The target is CB1 cannabinoid receptor-interacting protein 1 from Psoroptidia.

Target sequence: MSEIGNPCYEMASKTYFACIEINRMKKDGTTIDENAPKICFKRDGQRFDEEFTLKLPVETNYEFLIQIRPPMPVRSVTIRMIDGDETGVKIVDQSSSEDGAMYSFQWDTNNCIPDKKRKRSKLQINILFQDNMKLEIPLQIKFYKADDHNHLQWGQPLKHINFECEQKSGMNCSTIIKKCYL

Starting minibinder: MSRAERDRYEPHFGAVRVRDGGEERRFWVPFRVPRDEPLSRELRREILRAAAREIARTLRAQR

Here is the predicted structure of the unmutated complex.
């Protein structure tokens, strides 16, 4: 590729975008619950590892929808709670265009317990692309009882979480250089 | 929506510019359209304008 001694590293750095949408599913696990309250998030500042925290109920089914620009084929997705084992998830839908690719998978909070005061849980989504590049997406979460509507509905309603990602030449793991909760 | 219906959609991204505290920020906004419906310039513009307004509102709420 490059000549010996040629500093081609700058030409190999690539920026791409990932956008995550999280949708509550009905209990039958096959359809989106369009009447469900939106997931809310809040700013925790620098008290925890992440600036923002998602507020999620336990005992709930979700669809994650990940859109990636430019389109990049995904081989697999795994999910891990920080103190838990890594679990593969099945990509259930995918589509693409010249603009980007879209992948969806399901996840549930049945094995989660409500977090204690001043505690946050962490979820890591790991995306392995067909070219063996990896993207590790951390999500900071506060879990509440499913009927704790006062806490769950307090905060800003979430539409997307946008990630600007960078892969430098010779590295198989991307870094997230910007994130925005919208 | 069922999984089969989801396969009938195309993912798209559009760039928007939003003012945030005197600074102009650029966002790539994801959206989806049915595969069998043409994405006109007018529809694309309408989607992105709405997204820009939502982003601006969200950023102000976070200040």
């Amino acid at each position: 590729m490059s000549e010996i001694g040629n500093p081609c590293y700058e030409m190999a750095s690539k920026t791409y975008f990932a956008c995550i949408e999280i949708n509550r599913m009905k209990k039958d696990g096959t359809t989106i619950d369009e009447n469900a309250p939106k997931i809310c998030f809040k700013r925790d500042g620098q008290r925890f590892d992440e600036e923002f925290t998602l507020k999620l109920p336990v005992e709930t089914n979700y669809e994650f929808l990940i859109q990636i620009r430019p389109p990049m084929p995904v081989r697999s997705v795994t999910i891990r709670m920080i103190d838990g084992d890594e679990t593969g998830v099945k990509i259930v839908d995918q589509s693409s265009s010249e603009d980007g690719a879209m992948y969806s998978f399901q996840w549930d909070t049945n094995n989660c317990i409500p977090d204690k005061k001043r505690k946050r849980s962490k979820l890591q989504i790991n995306i392995l692309f067909q070219d063996n590049m990896k993207l590790e997406i951390p999500l900071q979460i506060k879990f509440y009882k499913a009927d704790d509507h006062n806490h769950l509905q307090w905060g800003q309603p979430l539409k997307h979480i946008n990630f600007e990602c960078e892969q430098k030449s010779g590295m198989n793991c991307s870094t997230i250089i910007k994130k925005c909760y919208l | 929506m069922s999984r089969a219906e989801r396969d009938r959609y195309e993912p798209h991204f559009g760039a928007v510019r939003v003012r945030d505290g005197g600074e102009e920020r650029r966002f790539w906004v994801p959206f989806r359209v049915p595969r069998d419906e043409p994405l006109s310039r007018e529809l694309r513009r309408e989607i992105l304008r709405a997204a820009a307004r939502e982003i601006a509102r969200t950023l102000r709420a976070q200040r």

Every structure here is predicted, and every binding outcome is computed from those structures rather than measured.

## Round 1: H12->D and L59->M

Problem: On the binder's first strand, H12 hydrogen-bonds to target D99. On its second helix, L59 grazes target C180 and L182. Gain, loss or no change from H12->D with L59->M?

Solution: A large predicted loss, with no reliable bound structure. Aspartate may repel target D99, though neither mutation is tested alone.

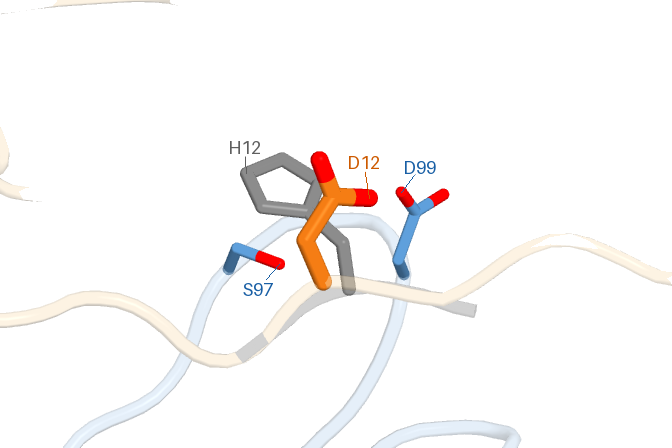
H12->D overlaid on the earlier pose, with the old side chain gray, the new one orange, and target S97 and D99 blue. Each close-up shows one of several predicted models, with close polar atoms joined by dashes; the discussion ignores those that don't recur across predictions.

## Round 2: R32->W

Problem: R32, on the binder's second strand, salt-bridges target E21, hydrogen-bonds to Q67 and rests against M102. How does R32->W alter the interaction?

Solution: The predicted interaction is greatly diminished, and no convincing complex forms. Losing the charge that pairs with target E21 may contribute.

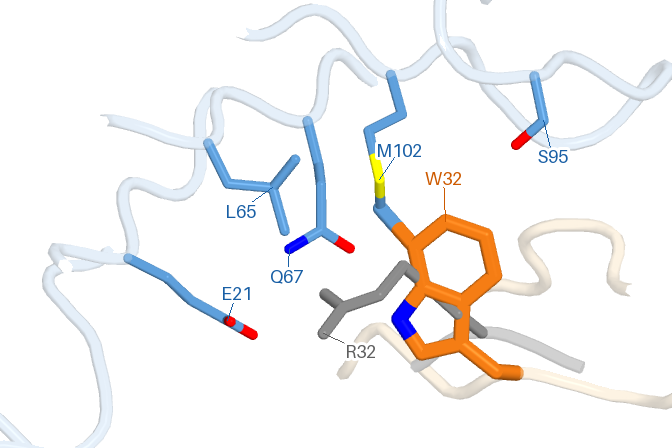
R32->W beside target E21, Q67 and M102.

## Round 3: R3->H and R6->E

Problem: On the binder's first helix, R3 touches target V92 and D93, while R6 salt-bridges target E63 and touches D93 and M102. Do R3->H and R6->E improve complementarity?

Solution: No, predicted binding worsens sharply, and the binder's placement is uncertain. Glutamate probably suits this acidic patch poorly.

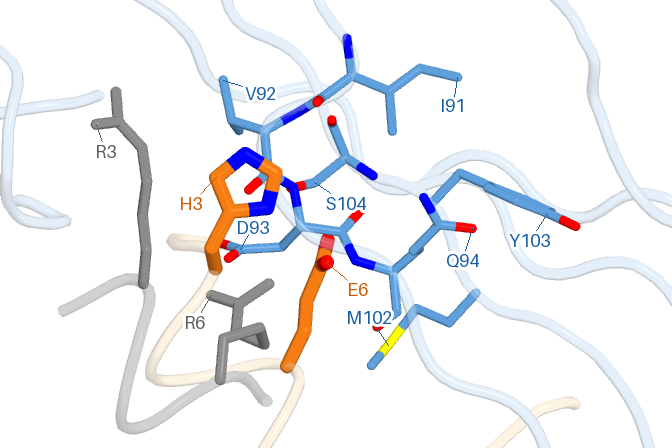
R3->H and R6->E overlaid on the earlier pose, near target V92, D93 and M102.

## Round 4: P30->A

Problem: P30, on the binder's second strand, nestles against target C19, Q67 and H160. Would P30->A disrupt binding?

Solution: Yes, modelled binding is badly disrupted, leaving no dependable pose. Proline's ring may supply both packing and a backbone constraint that alanine lacks.

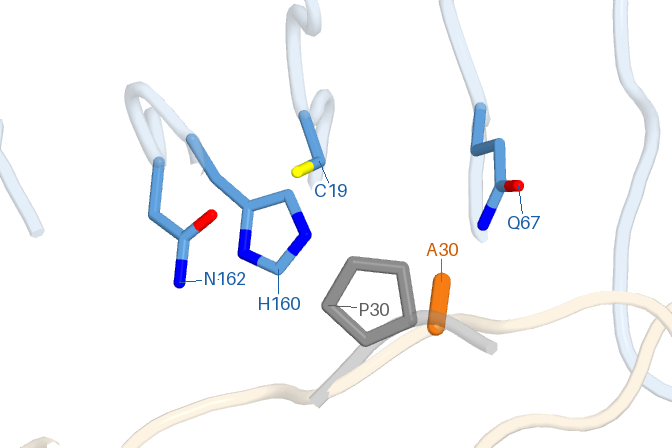
P30->A overlaid on the earlier pose, near target C19, Q67 and H160.

## Round 5: F13->S and W28->Q

Problem: From the binder's strands, F13 lies against target Q67, I68 and R69, and W28 against target F17 and R69. Gain, loss or no change from F13->S with W28->Q?

Solution: A large predicted loss, without a trustworthy complex. Smaller polar groups probably cannot replace the aromatic surfaces around target R69, though either mutation could be responsible.

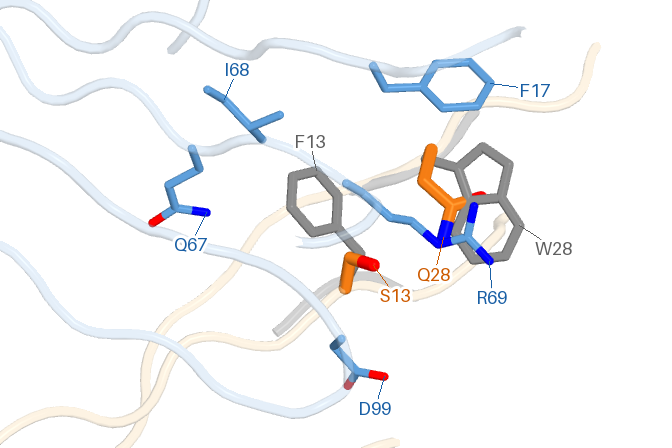
F13->S and W28->Q overlaid on the earlier pose, near target F17, Q67 and R69.

## Round 6: F27->Y and Q62->R

Problem: Binder strand residue F27 touches target C180 and L182. Binder Q62, on the second helix, meets target F52 and Q156 and makes backbone-mediated hydrogen bonds with R43 and Y181. How do F27->Y and Q62->R alter the interaction?

Solution: It is predicted to be far weaker, with no settled pose. The added hydroxyl may suit a nonpolar patch poorly, or arginine may repel target R43.

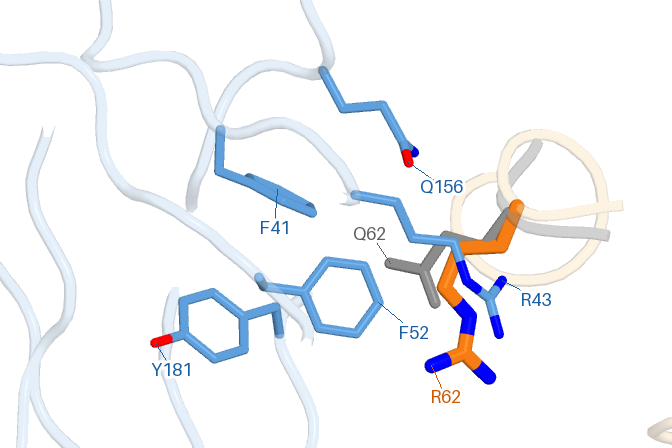
Q62->R overlaid on the earlier pose, near target R43, F52 and Y181.

## Round 7: P11->N and H12->N

Problem: On the binder's first strand, P11 touches target S95, S96 and G100 through M102 and makes a backbone hydrogen bond to S97. Binder H12 bonds to target D99. Do P11->N and H12->N improve complementarity?

Solution: No, predicted binding worsens. Binder N11 hydrogen-bonds to target S95, but proline's packing and the bonds to target S97 and D99 disappear, probably outweighing that addition.

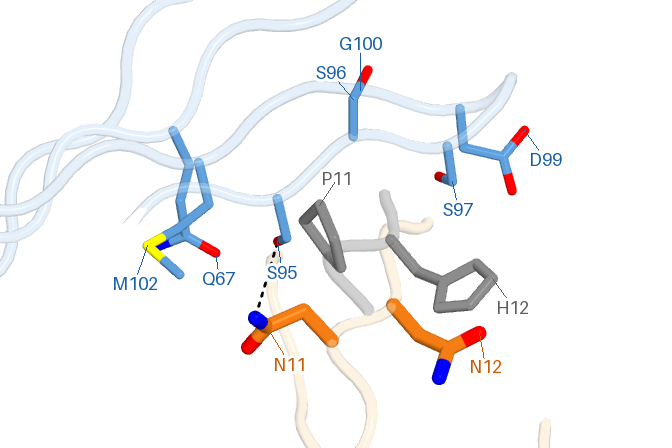
P11->N and H12->N beside target S95, S97 and D99.

## Round 8: F13->N and I55->W

Problem: Binder F13 covers target Q67 through R69, while I55, on the binder's second helix, touches target L182. Would F13->N with I55->W disrupt binding?

Solution: Yes, the prediction shows severe disruption and no credible pose. Removing binder F13 again accompanies a collapse, but the bulky tryptophan could also be responsible.

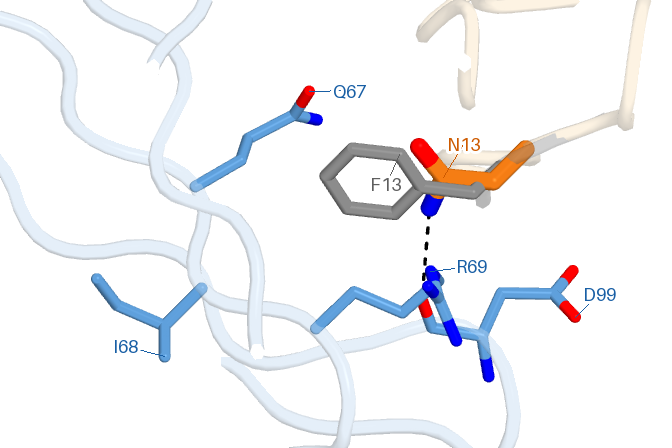
F13->N beside target Q67, I68 and R69.

## Round 9: R32->Y

Problem: The incumbent is still the starting design, whose R32 contacts target E21, Q67 and M102. Gain, loss or no change from R32->Y?

Solution: A predicted loss. Tyrosine keeps the hydrogen bond to target Q67 and leans on L65 and M102, but this apparently cannot repay the lost E21 salt bridge.

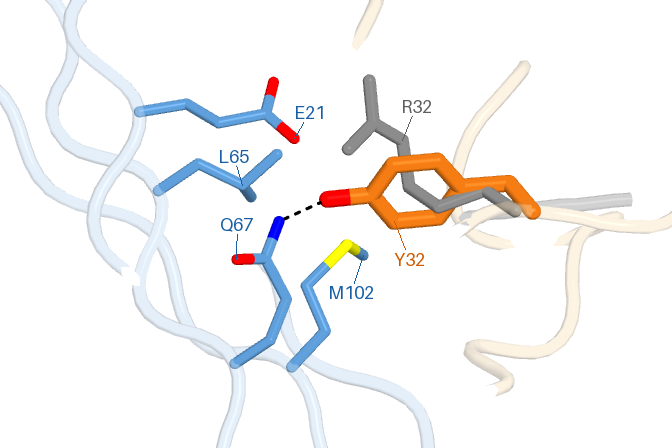
R32->Y beside target E21, L65, Q67 and M102.

## Round 10: P11->L and R17->E

Problem: Binder P11 sits against the target strands around S97 and G100. Binder R17, also on the first strand, has no lasting target contact. How do P11->L and R17->E alter the interaction?

Solution: The predicted interaction is enhanced, and this variant becomes the incumbent. Leucine retains the backbone bond to target S97 and contact with G100 and A101. Binder F13 gains a backbone hydrogen bond to target D99, and binder R6 a salt bridge to target D93. The strand may sit better, though neither mutation can take sole credit.

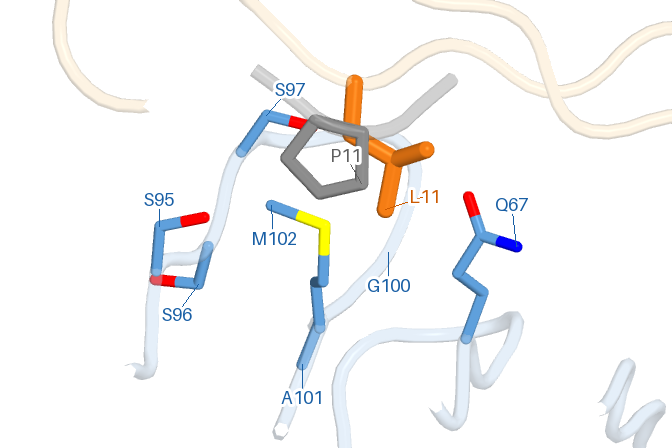
P11->L beside target S97, G100 and A101.

## Round 11: R32->W

Problem: In the new incumbent, binder R32 hydrogen-bonds to target Q67 but no longer pairs with E21. Does R32->W improve complementarity here?

Solution: No, predicted binding is essentially unchanged, so the incumbent stays. Tryptophan keeps that bond and touches target M102. With no salt bridge to lose, the swap may cost less than before.

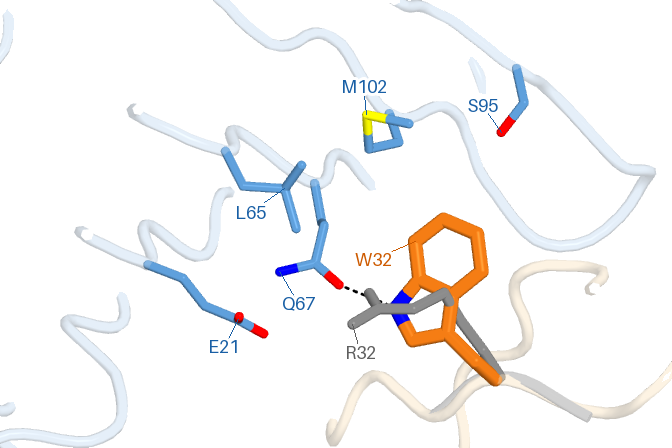
R32->W beside target E21, Q67 and M102.

## Round 12: Y9->R and E54->D

Problem: Y9, on the binder's first strand, makes no consistent target contact. On its second helix, E54 touches and salt-bridges target K159. Would Y9->R with E54->D disrupt binding?

Solution: No, predicted binding is enhanced, and both mutations carry forward. The shorter aspartate keeps the salt bridge, binder R9 finds no steady partner, and binder S2 gains a backbone hydrogen bond to target E34. These contacts do not clearly explain the gain.

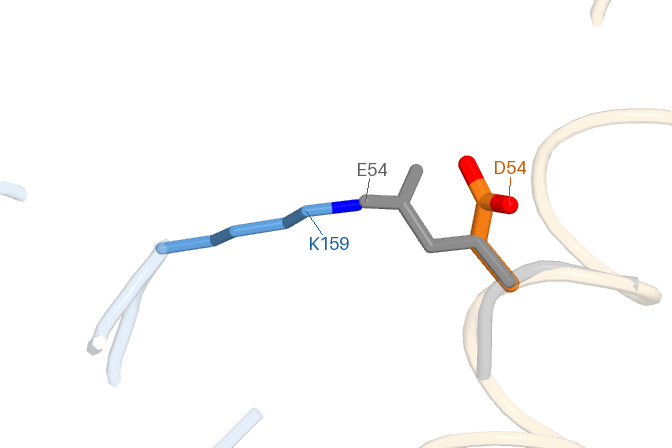
E54->D beside target K159.

## Round 13: L11->V and T58->A

Problem: Binder L11 contacts target S97, G100 and A101, while T58, on the binder's second helix, touches target L182. Gain, loss or no change from L11->V with T58->A?

Solution: A predicted loss. Those contacts survive, valine also reaches target Q67 and M102, and alanine adds a backbone hydrogen bond to target Q156. Binder S2 loses its bond to target E34, but the contacts leave the decline largely unexplained.

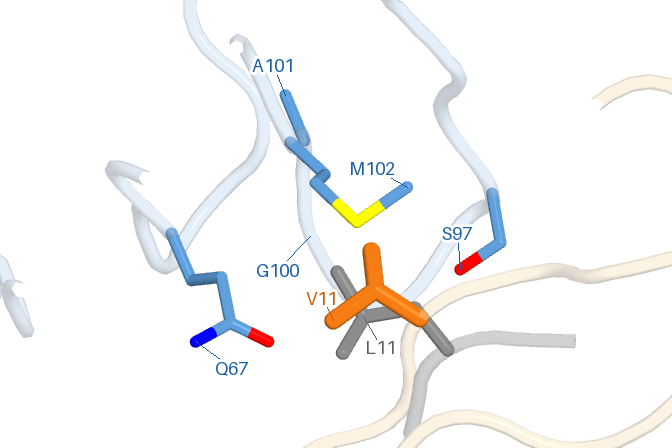
L11->V beside target Q67, S97 and M102.

## Round 14: D7->R

Problem: D7, on the binder's first helix, sits near another negative charge, target D93. How does D7->R alter the interaction?

Solution: It leaves the predicted interaction about the same and is not kept. Arginine salt-bridges target D93, but the cost of shedding water may offset the attraction.

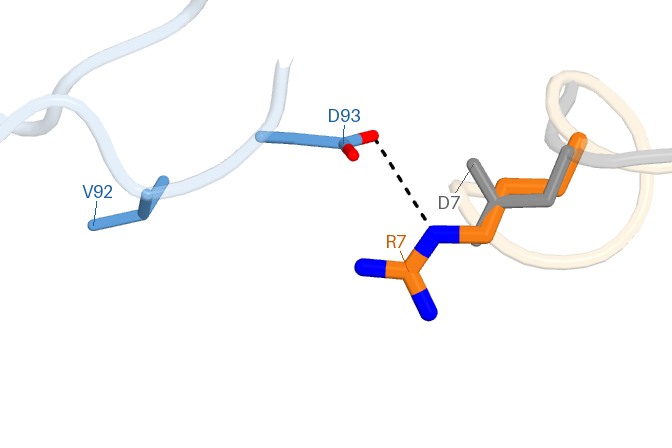
D7->R beside target V92 and D93.

## Round 15: E10->D and A61->P

Problem: Binder strand residue E10 rests on target S97. Late in the binder's second helix, A61 brushes target Q156. Do E10->D and A61->P improve complementarity?

Solution: No, predicted binding worsens greatly, with no reliable placement. Proline may distort the helix beside binder Q62, although its effect is not isolated.

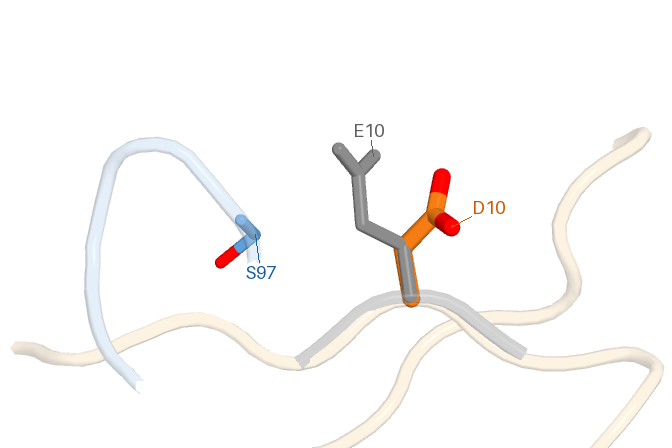
E10->D overlaid on the earlier pose, near target S97.

## Round 16: E10->R

Problem: Binder E10 still lies against target S97. Would E10->R disrupt binding?

Solution: No, modelled binding looks undisturbed, and the incumbent stays. Arginine only skims target S97, suggesting that charge matters little here.

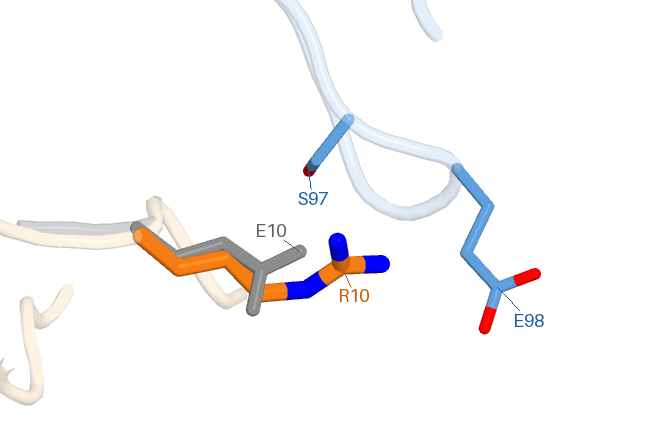
E10->R beside target S97 and E98.

## Round 17: R32->W

Problem: The incumbent now carries R9 and D54, and its R32 still hydrogen-bonds to target Q67. Gain, loss or no change from R32->W?

Solution: A predicted gain, and the mutation is kept. Tryptophan preserves the bond and lies against target M102. Binder R6 also regains target M102, and binder L59 settles against target L182. Better packing may help, but tryptophan's own contacts match round 11 and do not explain the different outcome.

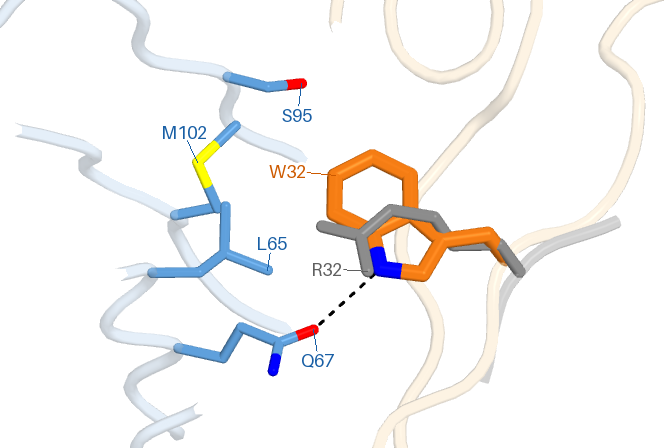
R32->W beside target L65, Q67 and M102.

## What this target wants

The best design carries Y9->R, P11->L, R17->E, R32->W and E54->D, and is predicted to bind far better than the start.

Final sequence: MSRAERDRRELHFGAVEVRDGGEERRFWVPFWVPRDEPLSRELRREILRAAARDIARTLRAQR

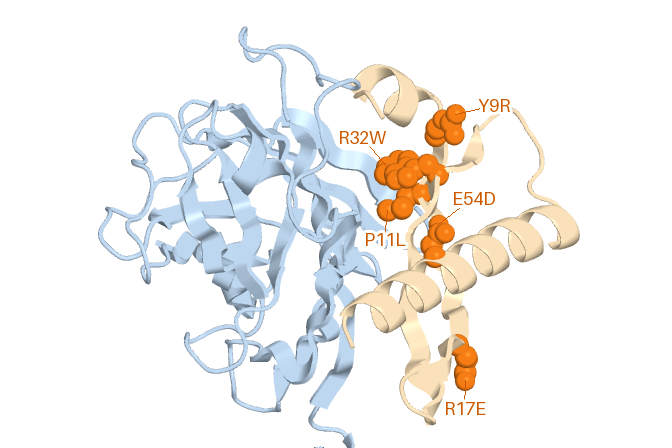
The final complex, with the target pale blue, the binder pale orange and the mutated side chains as orange spheres.

The predictions favor keeping the binder's aromatic F13 and W28 around target R69, and its P30 against target C19 and Q67. They favor leucine at binder position 11, tested only alongside R17->E, with backbone hydrogen bonds from that strand to target S97 and D99. Binder F27, I55, T58 and L59 supply mostly nonpolar cover for target L182.

Around this packing, the favored binder offers R3 and R6 to the target's acidic E63 and D93 patch, H12 to target D99, D54 to target K159, and Q62 to target R43 and Y181. At binder position 32, arginine is favored in the starting design, where it pairs with target E21, and tryptophan only in the last background.

Binder positions 7 and 10 tolerate charge reversal. The predictions disfavor alanine at binder position 30 and, on the weaker evidence of paired mutations, small polar replacements for the interface aromatics, new acids facing target D93 or D99, and proline in the second helix.